An arginine on a helix of the target, the small metal-binding protein, lies amid acidic side chains, with a hydrophobic patch close by. The binder facing it is an antibody Fv. Every structure and effect here is computed, and none has been confirmed by experiment.

Target: MKRFDSGTLIPGSTWHAQAETEAEVVRRAVENMKNLNGETEVRPDMIERIKERIFDVDDGAKTRH

Starting design: VH: EVQLVQSGAEVKKPGSSVKVSCKASGGTFSSGDTSWVRQAPGQGLEWMGGIILYFGTANYAQKFQGRVTITADESTSTAYMELSSLRSEDTAVYYCARKSYDPDLGRLSGPSWGQGTLVTVSS VL: NFMLTQPHSVSESPGKTVTISCTRSSGSINSRPMYWYQQRPGSAPTTVIYRGSERPSGVPDRFSGSIDSSSNSASLTISGLKTEDEADYYCQSADNYENIYVFGGGTKLTVL

Structure prediction before any mutation:
Amino acid sequence: MKRFDSGTLIPGSTWHAQAETEAEVVRRAVENMKNLNGETEVRPDMIERIKERIFDVDDGAKTRH
Amino acid sequence: EVQLVQSGAEVKKPGSSVKVSCKASGGTFSSGDTSWVRQAPGQGLEWMGGIILYFGTANYAQKFQGRVTITADESTSTAYMELSSLRSEDTAVYYCARKSYDPDLGRLSGPSWGQGTLVTVSS
Amino acid sequence: NFMLTQPHSVSESPGKTVTISCTRSSGSINSRPMYWYQQRPGSAPTTVIYRGSERPSGVPDRFSGSIDSSSNSASLTISGLKTEDEADYYCQSADNYENIYVFGGGTKLTVL
């Protein structure tokens, strides 16, 4: 599993995206940003910042540490 | 290539404040993020905080929370760090460091580093 | 939060290879990208490795970065050492929850 925590990018934000692949995590994170902002696209620089913040998750990582 | 130029050295008294500027040239300022890092004499690098301009808000190391304010002015391509309630242990060289998006490579690049600003706090 | 631990100093002869370690105390070394900075005396730092193993333009290919997940550490390796490589070297990463950046304590490299 791979995960992105929005708080690492957006100060005070508490949502996350988690999926089997980086590509799916990115897709879910972009959809969350679009929905919250009412926008149709996310800038390429922000997509790269999301990718830098994706990490691998196992049983221990499910408890946020 | 991004170049960062910082404001000049300052001598301050305990209890005062200092505001250091970091002007960026080259690259796209709005797509970057700026960190502030300090280095006391003979010591290592210490992260103070940073700002991602896209959101316009900063985050800070716990040690500096409440004393440091980081801002950016997009119209002048300049980031600022203000440290208040200065003490002698705040004597250090203060650096800005900036990652930017390179549209030709489709990647984040850097960070590039400013030349440093010496702040001396003495009575 | 976590710490990044580096050796205080390393030394090696010109033409040889040196490795500088950087061990993360908690959380996976793979959680966020590792950066390496070189700082010559009296100068600002410069980036020599970003994103764990990538070199910026102008950094010689004798500089390389690697990750060892089993020891939860990163390494900077410098081969073909030159006297110009004498500097302090810092590793840097971030936590995966609050975007807090952490530097290692720094390593003084002496080429003798």

Binder residues are marked HC (heavy chain) or LC (light chain), and numbering runs sequentially along each chain. That arginine, target R49, starts in a salt bridge with HC D33. Each step edits the best design so far, called the reference.

Step 1 makes LC R32Y in CDR-L1 and LC R51S in CDR-L2. LC R32 lies against target R53 despite their like charges, and LC R51 grazes target E52. Relative to the reference, the pair is predicted to be detrimental to binding. The variant cannot be placed reliably on the target; losing positive charge near E52 may outweigh any relief of repulsion.

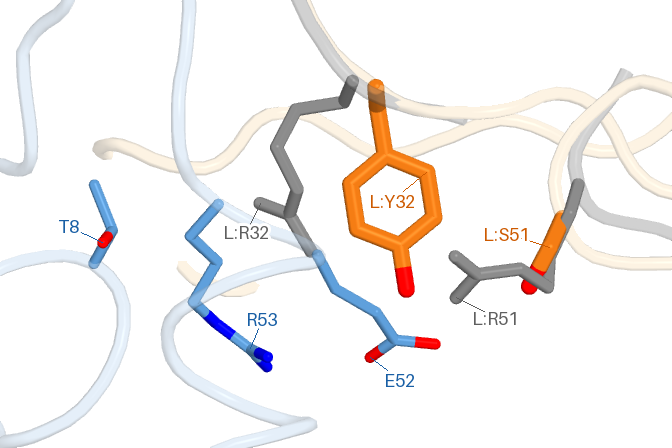
LC R32Y and LC R51S near target T8, E52 and R53, with old side chains gray, new ones orange and target residues blue. Each close-up shows one of several predicted models, with close polar atoms joined by dashes; only those that persist from model to model count as bonds in the text.

Step 2 makes HC F55I in CDR-H2 and HC K99N in CDR-H3. The phenylalanine rests on target L9, I10 and M46, and the lysine forms a salt bridge with target E52. Predicted binding moves downward. No dependable arrangement emerges, but a smaller hydrophobe and a missing charge could each contribute.

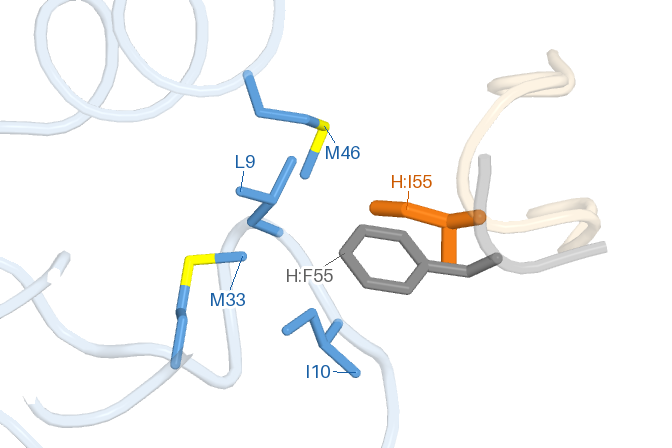
HC F55I beside target L9, I10, M33 and M46.

Step 3 pairs LC R32K, at the contact with target R53, with LC D95K in CDR-L3, where the aspartate skims target T8. Swapping these in is expected to leave a weaker binder. Its placement is uncertain. Lysine preserves the charge at LC 32, so arginine's shape may matter, or the charge reversal at LC 95 may be responsible.

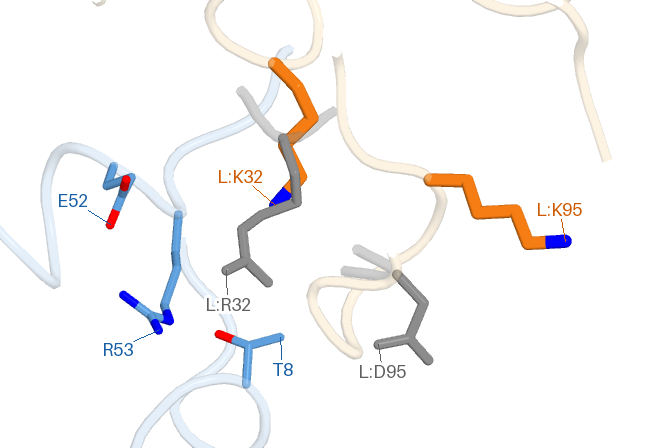
LC R32K and LC D95K with target T8, E52 and R53.

Step 4 combines HC G32D, HC F55W, HC G106R and LC N96M. HC F55 covers the hydrophobic patch, the glycines brush target R49 and E48 respectively, and the asparagine brushes target D5 and T8. The variant is predicted to bind less avidly than the reference. Its contacts are unresolved, though crowding is plausible because every edit adds bulk.

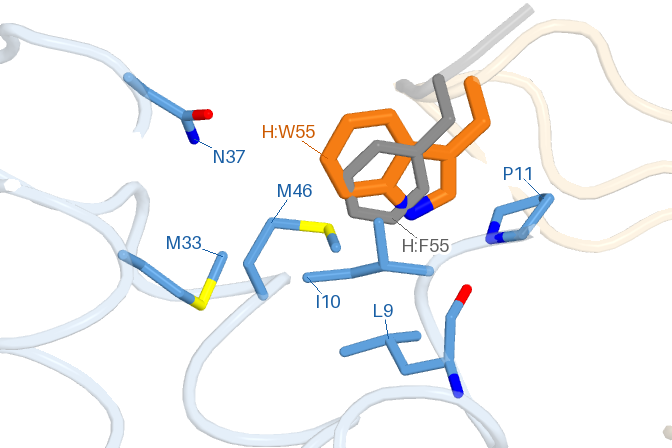
HC F55W among target L9, I10, P11, M33, N37 and M46.

Step 5 makes HC L53P, HC S100D, HC S109E and LC E98T. The HC positions have no lasting target contact, while LC E98 grazes target G7 and T8. With these introduced, computed affinity rises, and the variant becomes the reference.

LC T98 only skims target T8, and the main shifts lie elsewhere. HC D33 gains a salt bridge to target R53 while nearing the like-charged E52, and LC R32 hydrogen-bonds to the E52 backbone. Hydrogen bonds from HC S30 to target R43 and LC N99 to target R53 disappear. The benefit may come indirectly, through loop shape.

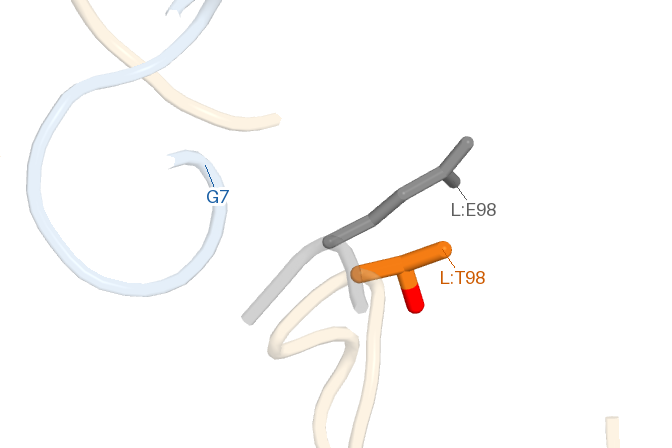
LC E98T next to target G7.

Step 6 makes HC P103D in CDR-H3 and LC S28R in CDR-L1, where neither old residue holds a target contact. The pair is predicted to benefit binding and is carried forward. LC R28 reaches target D58 in a salt bridge, while HC D33 loses its bridge to target R53. The new pairing with an acidic loop may explain the gain, though neither edit is tested alone.

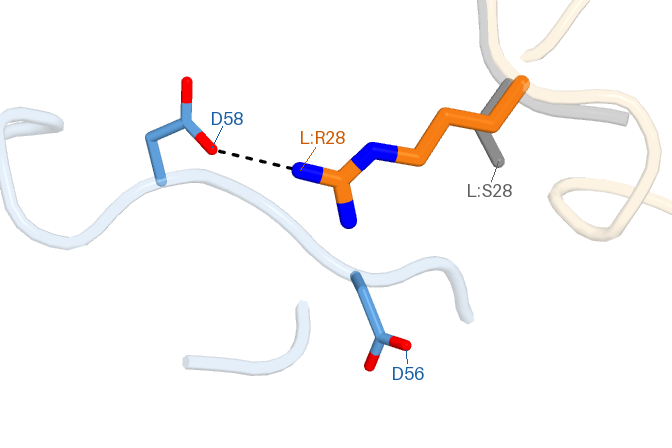
LC S28R with target D56 and D58.

Step 7 makes HC G106S and LC Y97V. The glycine brushes target E48, and the CDR-L3 tyrosine lies against target D5 and F55. Modelled binding moves sharply downward. The serine still only brushes E48, and the valine holds no contact. HC F55 gains target P11 and LC R51 bridges to target E48, but these apparently cannot replace the aromatic ring's reach.

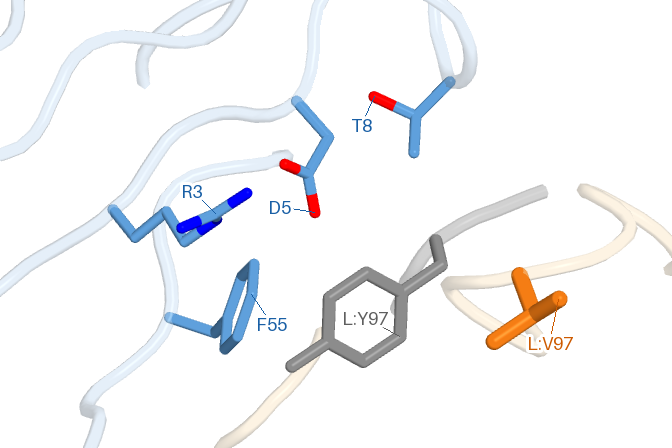
LC Y97V facing target R3, D5, T8 and F55.

Step 8 makes HC Y101R and LC N99D. The tyrosine lies across target P44, D45 and E48, and the asparagine touches target T8 and hydrogen-bonds to its backbone. The swap is expected to leave a much weaker binder.

LC D99 keeps touching T8 and bridges to target R53, but lacks the backbone bond. HC R101 finds no stable partner despite the nearby acids. LC R32 and LC P33 lose their hold on target E52 and R53, although the heavy chain gains contacts with target P11, R43 and D45. Removing the ring may let the binder shift along the helix.

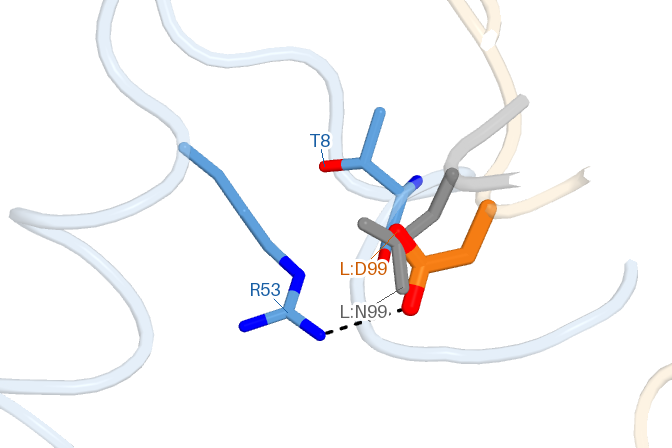
LC N99D with target T8 and R53.

Step 9 combines HC S31E, HC F55I, HC A58W and LC R32Q. The serine lightly meets target R43, D45 and R49, the phenylalanine covers target L9, I10, M33 and M46, and the alanine grazes target P11. The arginine holds target R53 and the E52 backbone. This variant is predicted to bind far less avidly than the reference. With no trustworthy placement, the loss cannot be traced to any one edit.

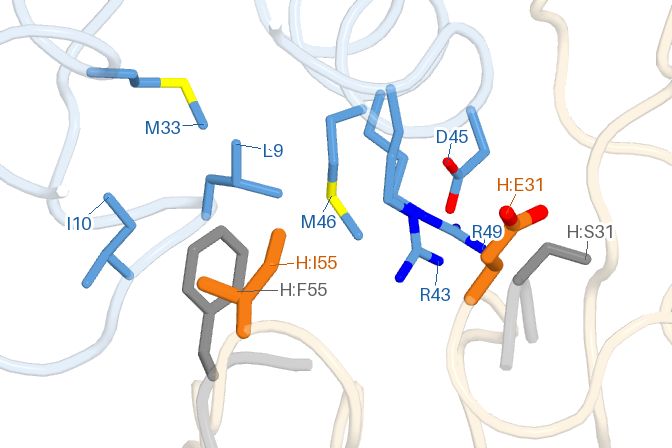
HC F55I and HC S31E, laid onto the earlier design's pose, with target L9, I10, M33, R43, D45, M46 and R49.

Step 10 makes HC G106L and LC T98D, whose old residues skim target E48 and target G7 and T8, respectively. With these introduced, computed affinity falls steeply. Both light contacts persist, yet LC R28 loses target D58, LC R32 loses the target E52 backbone, and LC Y97 loses target F55. Added bulk or charge at the rim may displace the light chain.

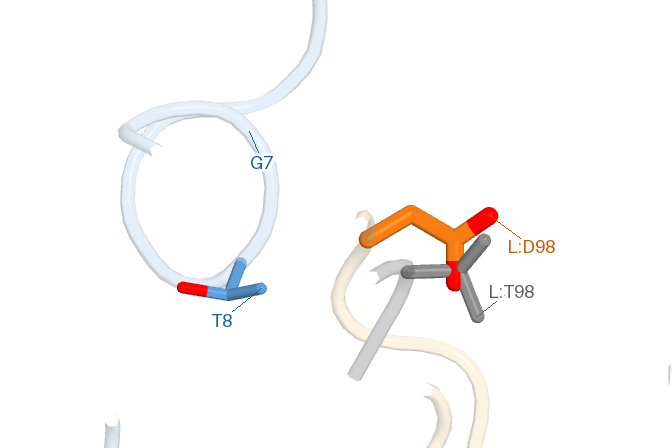
LC T98D beside target G7 and T8.

Step 11 makes HC L105S in CDR-H3 and LC Y101Q in CDR-L3, replacing residues with no regular target contact. Relative to the reference, the pair is predicted to be beneficial, and both edits are kept. Neither new residue engages the target, but HC D33 regains its bridge to target R53 and LC Y97 extends to target R3. The effect seems indirect, perhaps a resettling of the loops.

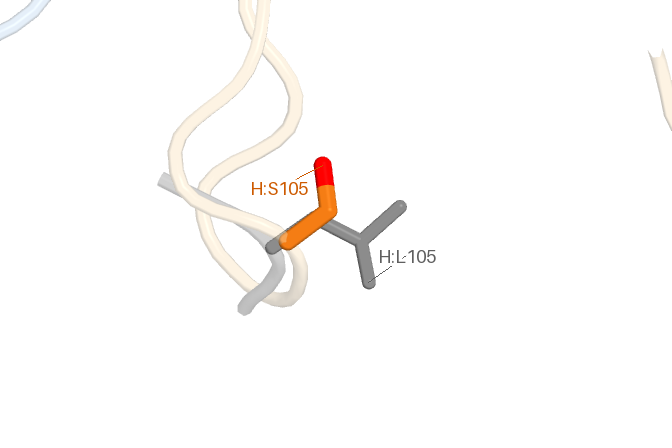
HC L105S, with no target residue close enough to draw.

Step 12 makes HC D100Y and LC Y97R. The aspartate grazes target R49, and the tyrosine rests against target R3, D5 and F55. Predicted binding moves downward. HC Y100 remains peripheral. LC R97 still reaches target R3 and F55 and bridges to D5, but its positive charge sits close to R3, which may offset that bridge.

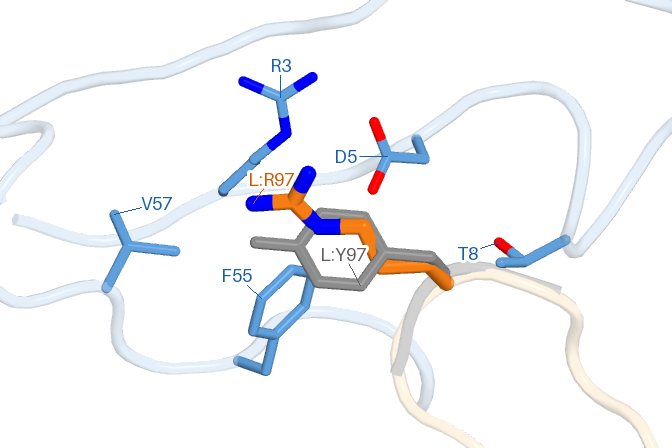
LC Y97R among target R3, D5, T8, F55 and V57.

Step 13 makes HC F55I and HC L108K. The phenylalanine covers the hydrophobic patch, and the CDR-H3 leucine lies along target E48, R49 and E52. Swapping these in is expected to weaken the binder.

HC I55 keeps target L9, I10 and M46 but misses M33, and HC K108 makes no lasting contact. Target E52 loses HC K99, LC P33 and LC Y35, while HC S30 gains target R43 and HC I52 gains target M46. Leucine probably suits this charged helix because it covers the nonpolar stems of the side chains.

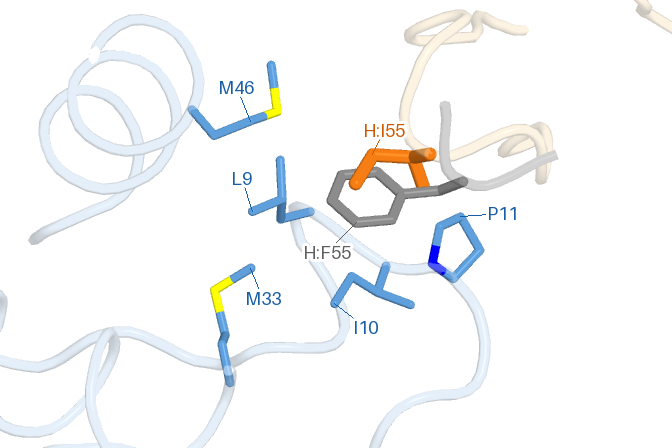
HC F55I with target L9, I10, P11, M33 and M46.

Step 14 makes HC S31T and HC D33T in CDR-H1. The serine hydrogen-bonds to target D45 and, through its backbone, to R49. The aspartate bridges target R49 and R53, close to E52. The variant is predicted to bind far less avidly than the reference. No reliable complex results; removing the charge that pairs with the arginines is a plausible cause, though threonine's branching at HC 31 could also interfere.

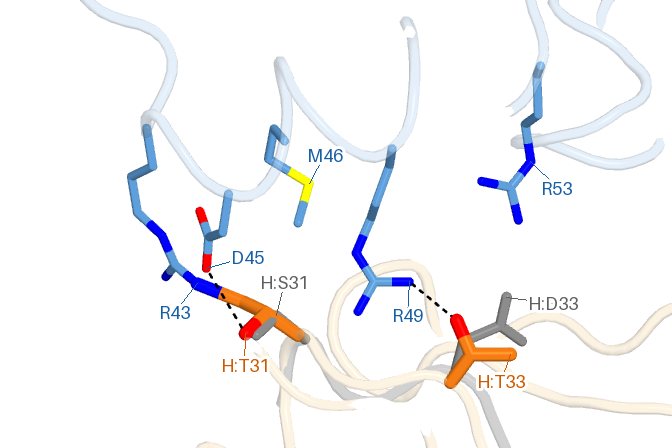
HC S31T and HC D33T facing target R43, D45, M46, R49 and R53.

Step 15 combines HC S30F, HC D33F, HC T57N and HC Y101N. In that order, the old residues brush target R43, bridge target R49 and R53, rest on target P11, and cover target P44, D45 and E48. Computed affinity falls steeply. The binding geometry is undetermined, perhaps because the central acid and a helix-covering ring go together.

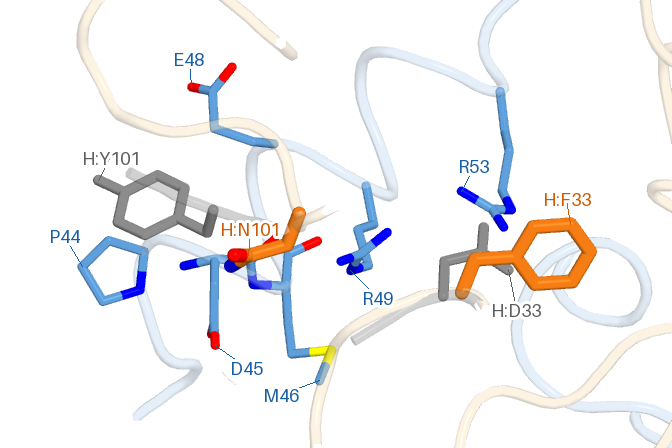
HC Y101N and HC D33F, laid onto the earlier design's pose, with target P44, D45, M46, E48, R49 and R53.

Step 16 makes HC I52S and LC T98N. The CDR-H2 isoleucine lightly meets target L9, M46, R49 and R53, and the threonine skims target T8. The pair is predicted to be strongly detrimental to binding. HC S52 grazes only R49, while LC N98 still skims T8. LC Y97 trades target R3 for R64, HC D33 loses target R53, and HC F55 loses target M33. The isoleucine may serve to brace its neighbours.

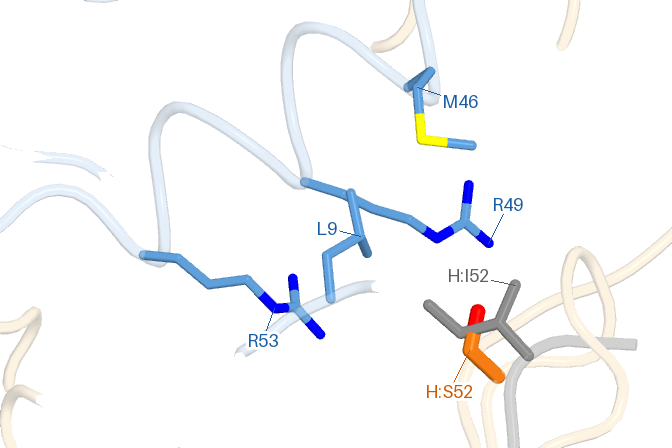
HC I52S near target L9, M46, R49 and R53.

Step 17 makes LC R32Y and LC T98K. The arginine lies against target R53 and bonds to the E52 backbone, and the threonine grazes target T8. Modelled binding moves sharply downward. LC Y32 only brushes E52, and LC K98 has no stable partner. LC P33, N96 and Y97 lose target E52, F55 and R3, respectively. As in step 1, tyrosine may be a poor substitute for arginine, though it again comes with another edit.

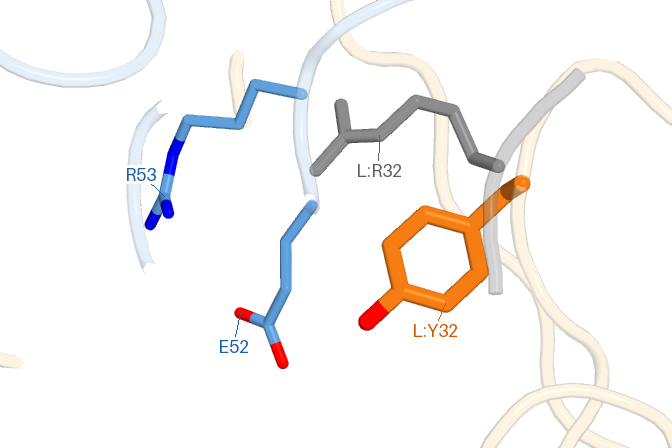
LC R32Y beside target E52 and R53.

The best design overall is the reference from step 11, carrying HC L53P, S100D, P103D, L105S and S109E with LC S28R, E98T and Y101Q. It is predicted to bind far better than the start, with moderate confidence in the modelled interface.

Final design: VH: EVQLVQSGAEVKKPGSSVKVSCKASGGTFSSGDTSWVRQAPGQGLEWMGGIIPYFGTANYAQKFQGRVTITADESTSTAYMELSSLRSEDTAVYYCARKDYDDDSGRLEGPSWGQGTLVTVSS VL: NFMLTQPHSVSESPGKTVTISCTRSSGRINSRPMYWYQQRPGSAPTTVIYRGSERPSGVPDRFSGSIDSSSNSASLTISGLKTEDEADYYCQSADNYTNIQVFGGGTKLTVL

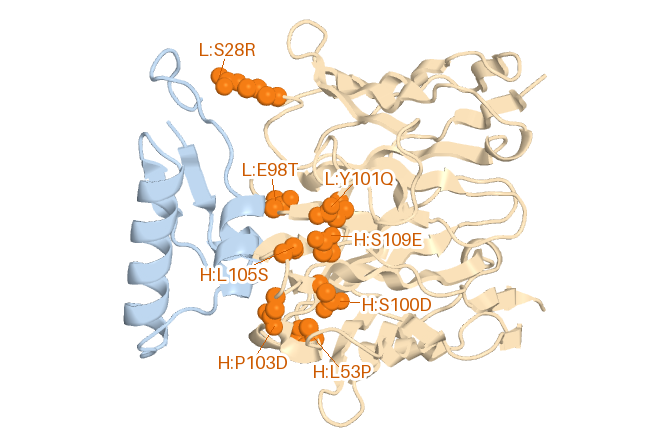
The whole final complex, target pale blue and binder pale orange, with side chains that differ from the start as orange spheres.

The predictions favor a binder that meets this target's charged helix with both complementary charge and nonpolar cover. That means an acid at HC 33 for target R49 and R53, a lysine at HC 99 for target E52, and a small hydrogen-bonding residue at HC 31 for target D45. An aromatic ring at HC 101 and a leucine at HC 108 cover the helix, while LC R32, P33 and Y35 gather around target E52. Beside the helix, they favor phenylalanine at HC 55 on the hydrophobic patch, isoleucine nearby at HC 52, tyrosine at LC 97 against target R3, D5 and F55, and asparagine at LC 99 for the target T8 backbone. Arginine at LC 28 may help, although its bridge to target D58 is not among the final design's firm contacts.

Because edits always come in groups, each preference is an inference. The predicted gains come from editing positions with little or no target contact while leaving the core intact. The predictions disfavor shrinking the contacting aromatics, replacing HC D33 or LC R32, adding bulk at HC 106 or charge at LC 98, and trading a well-seated leucine or tyrosine for a positive side chain simply because target acids are near.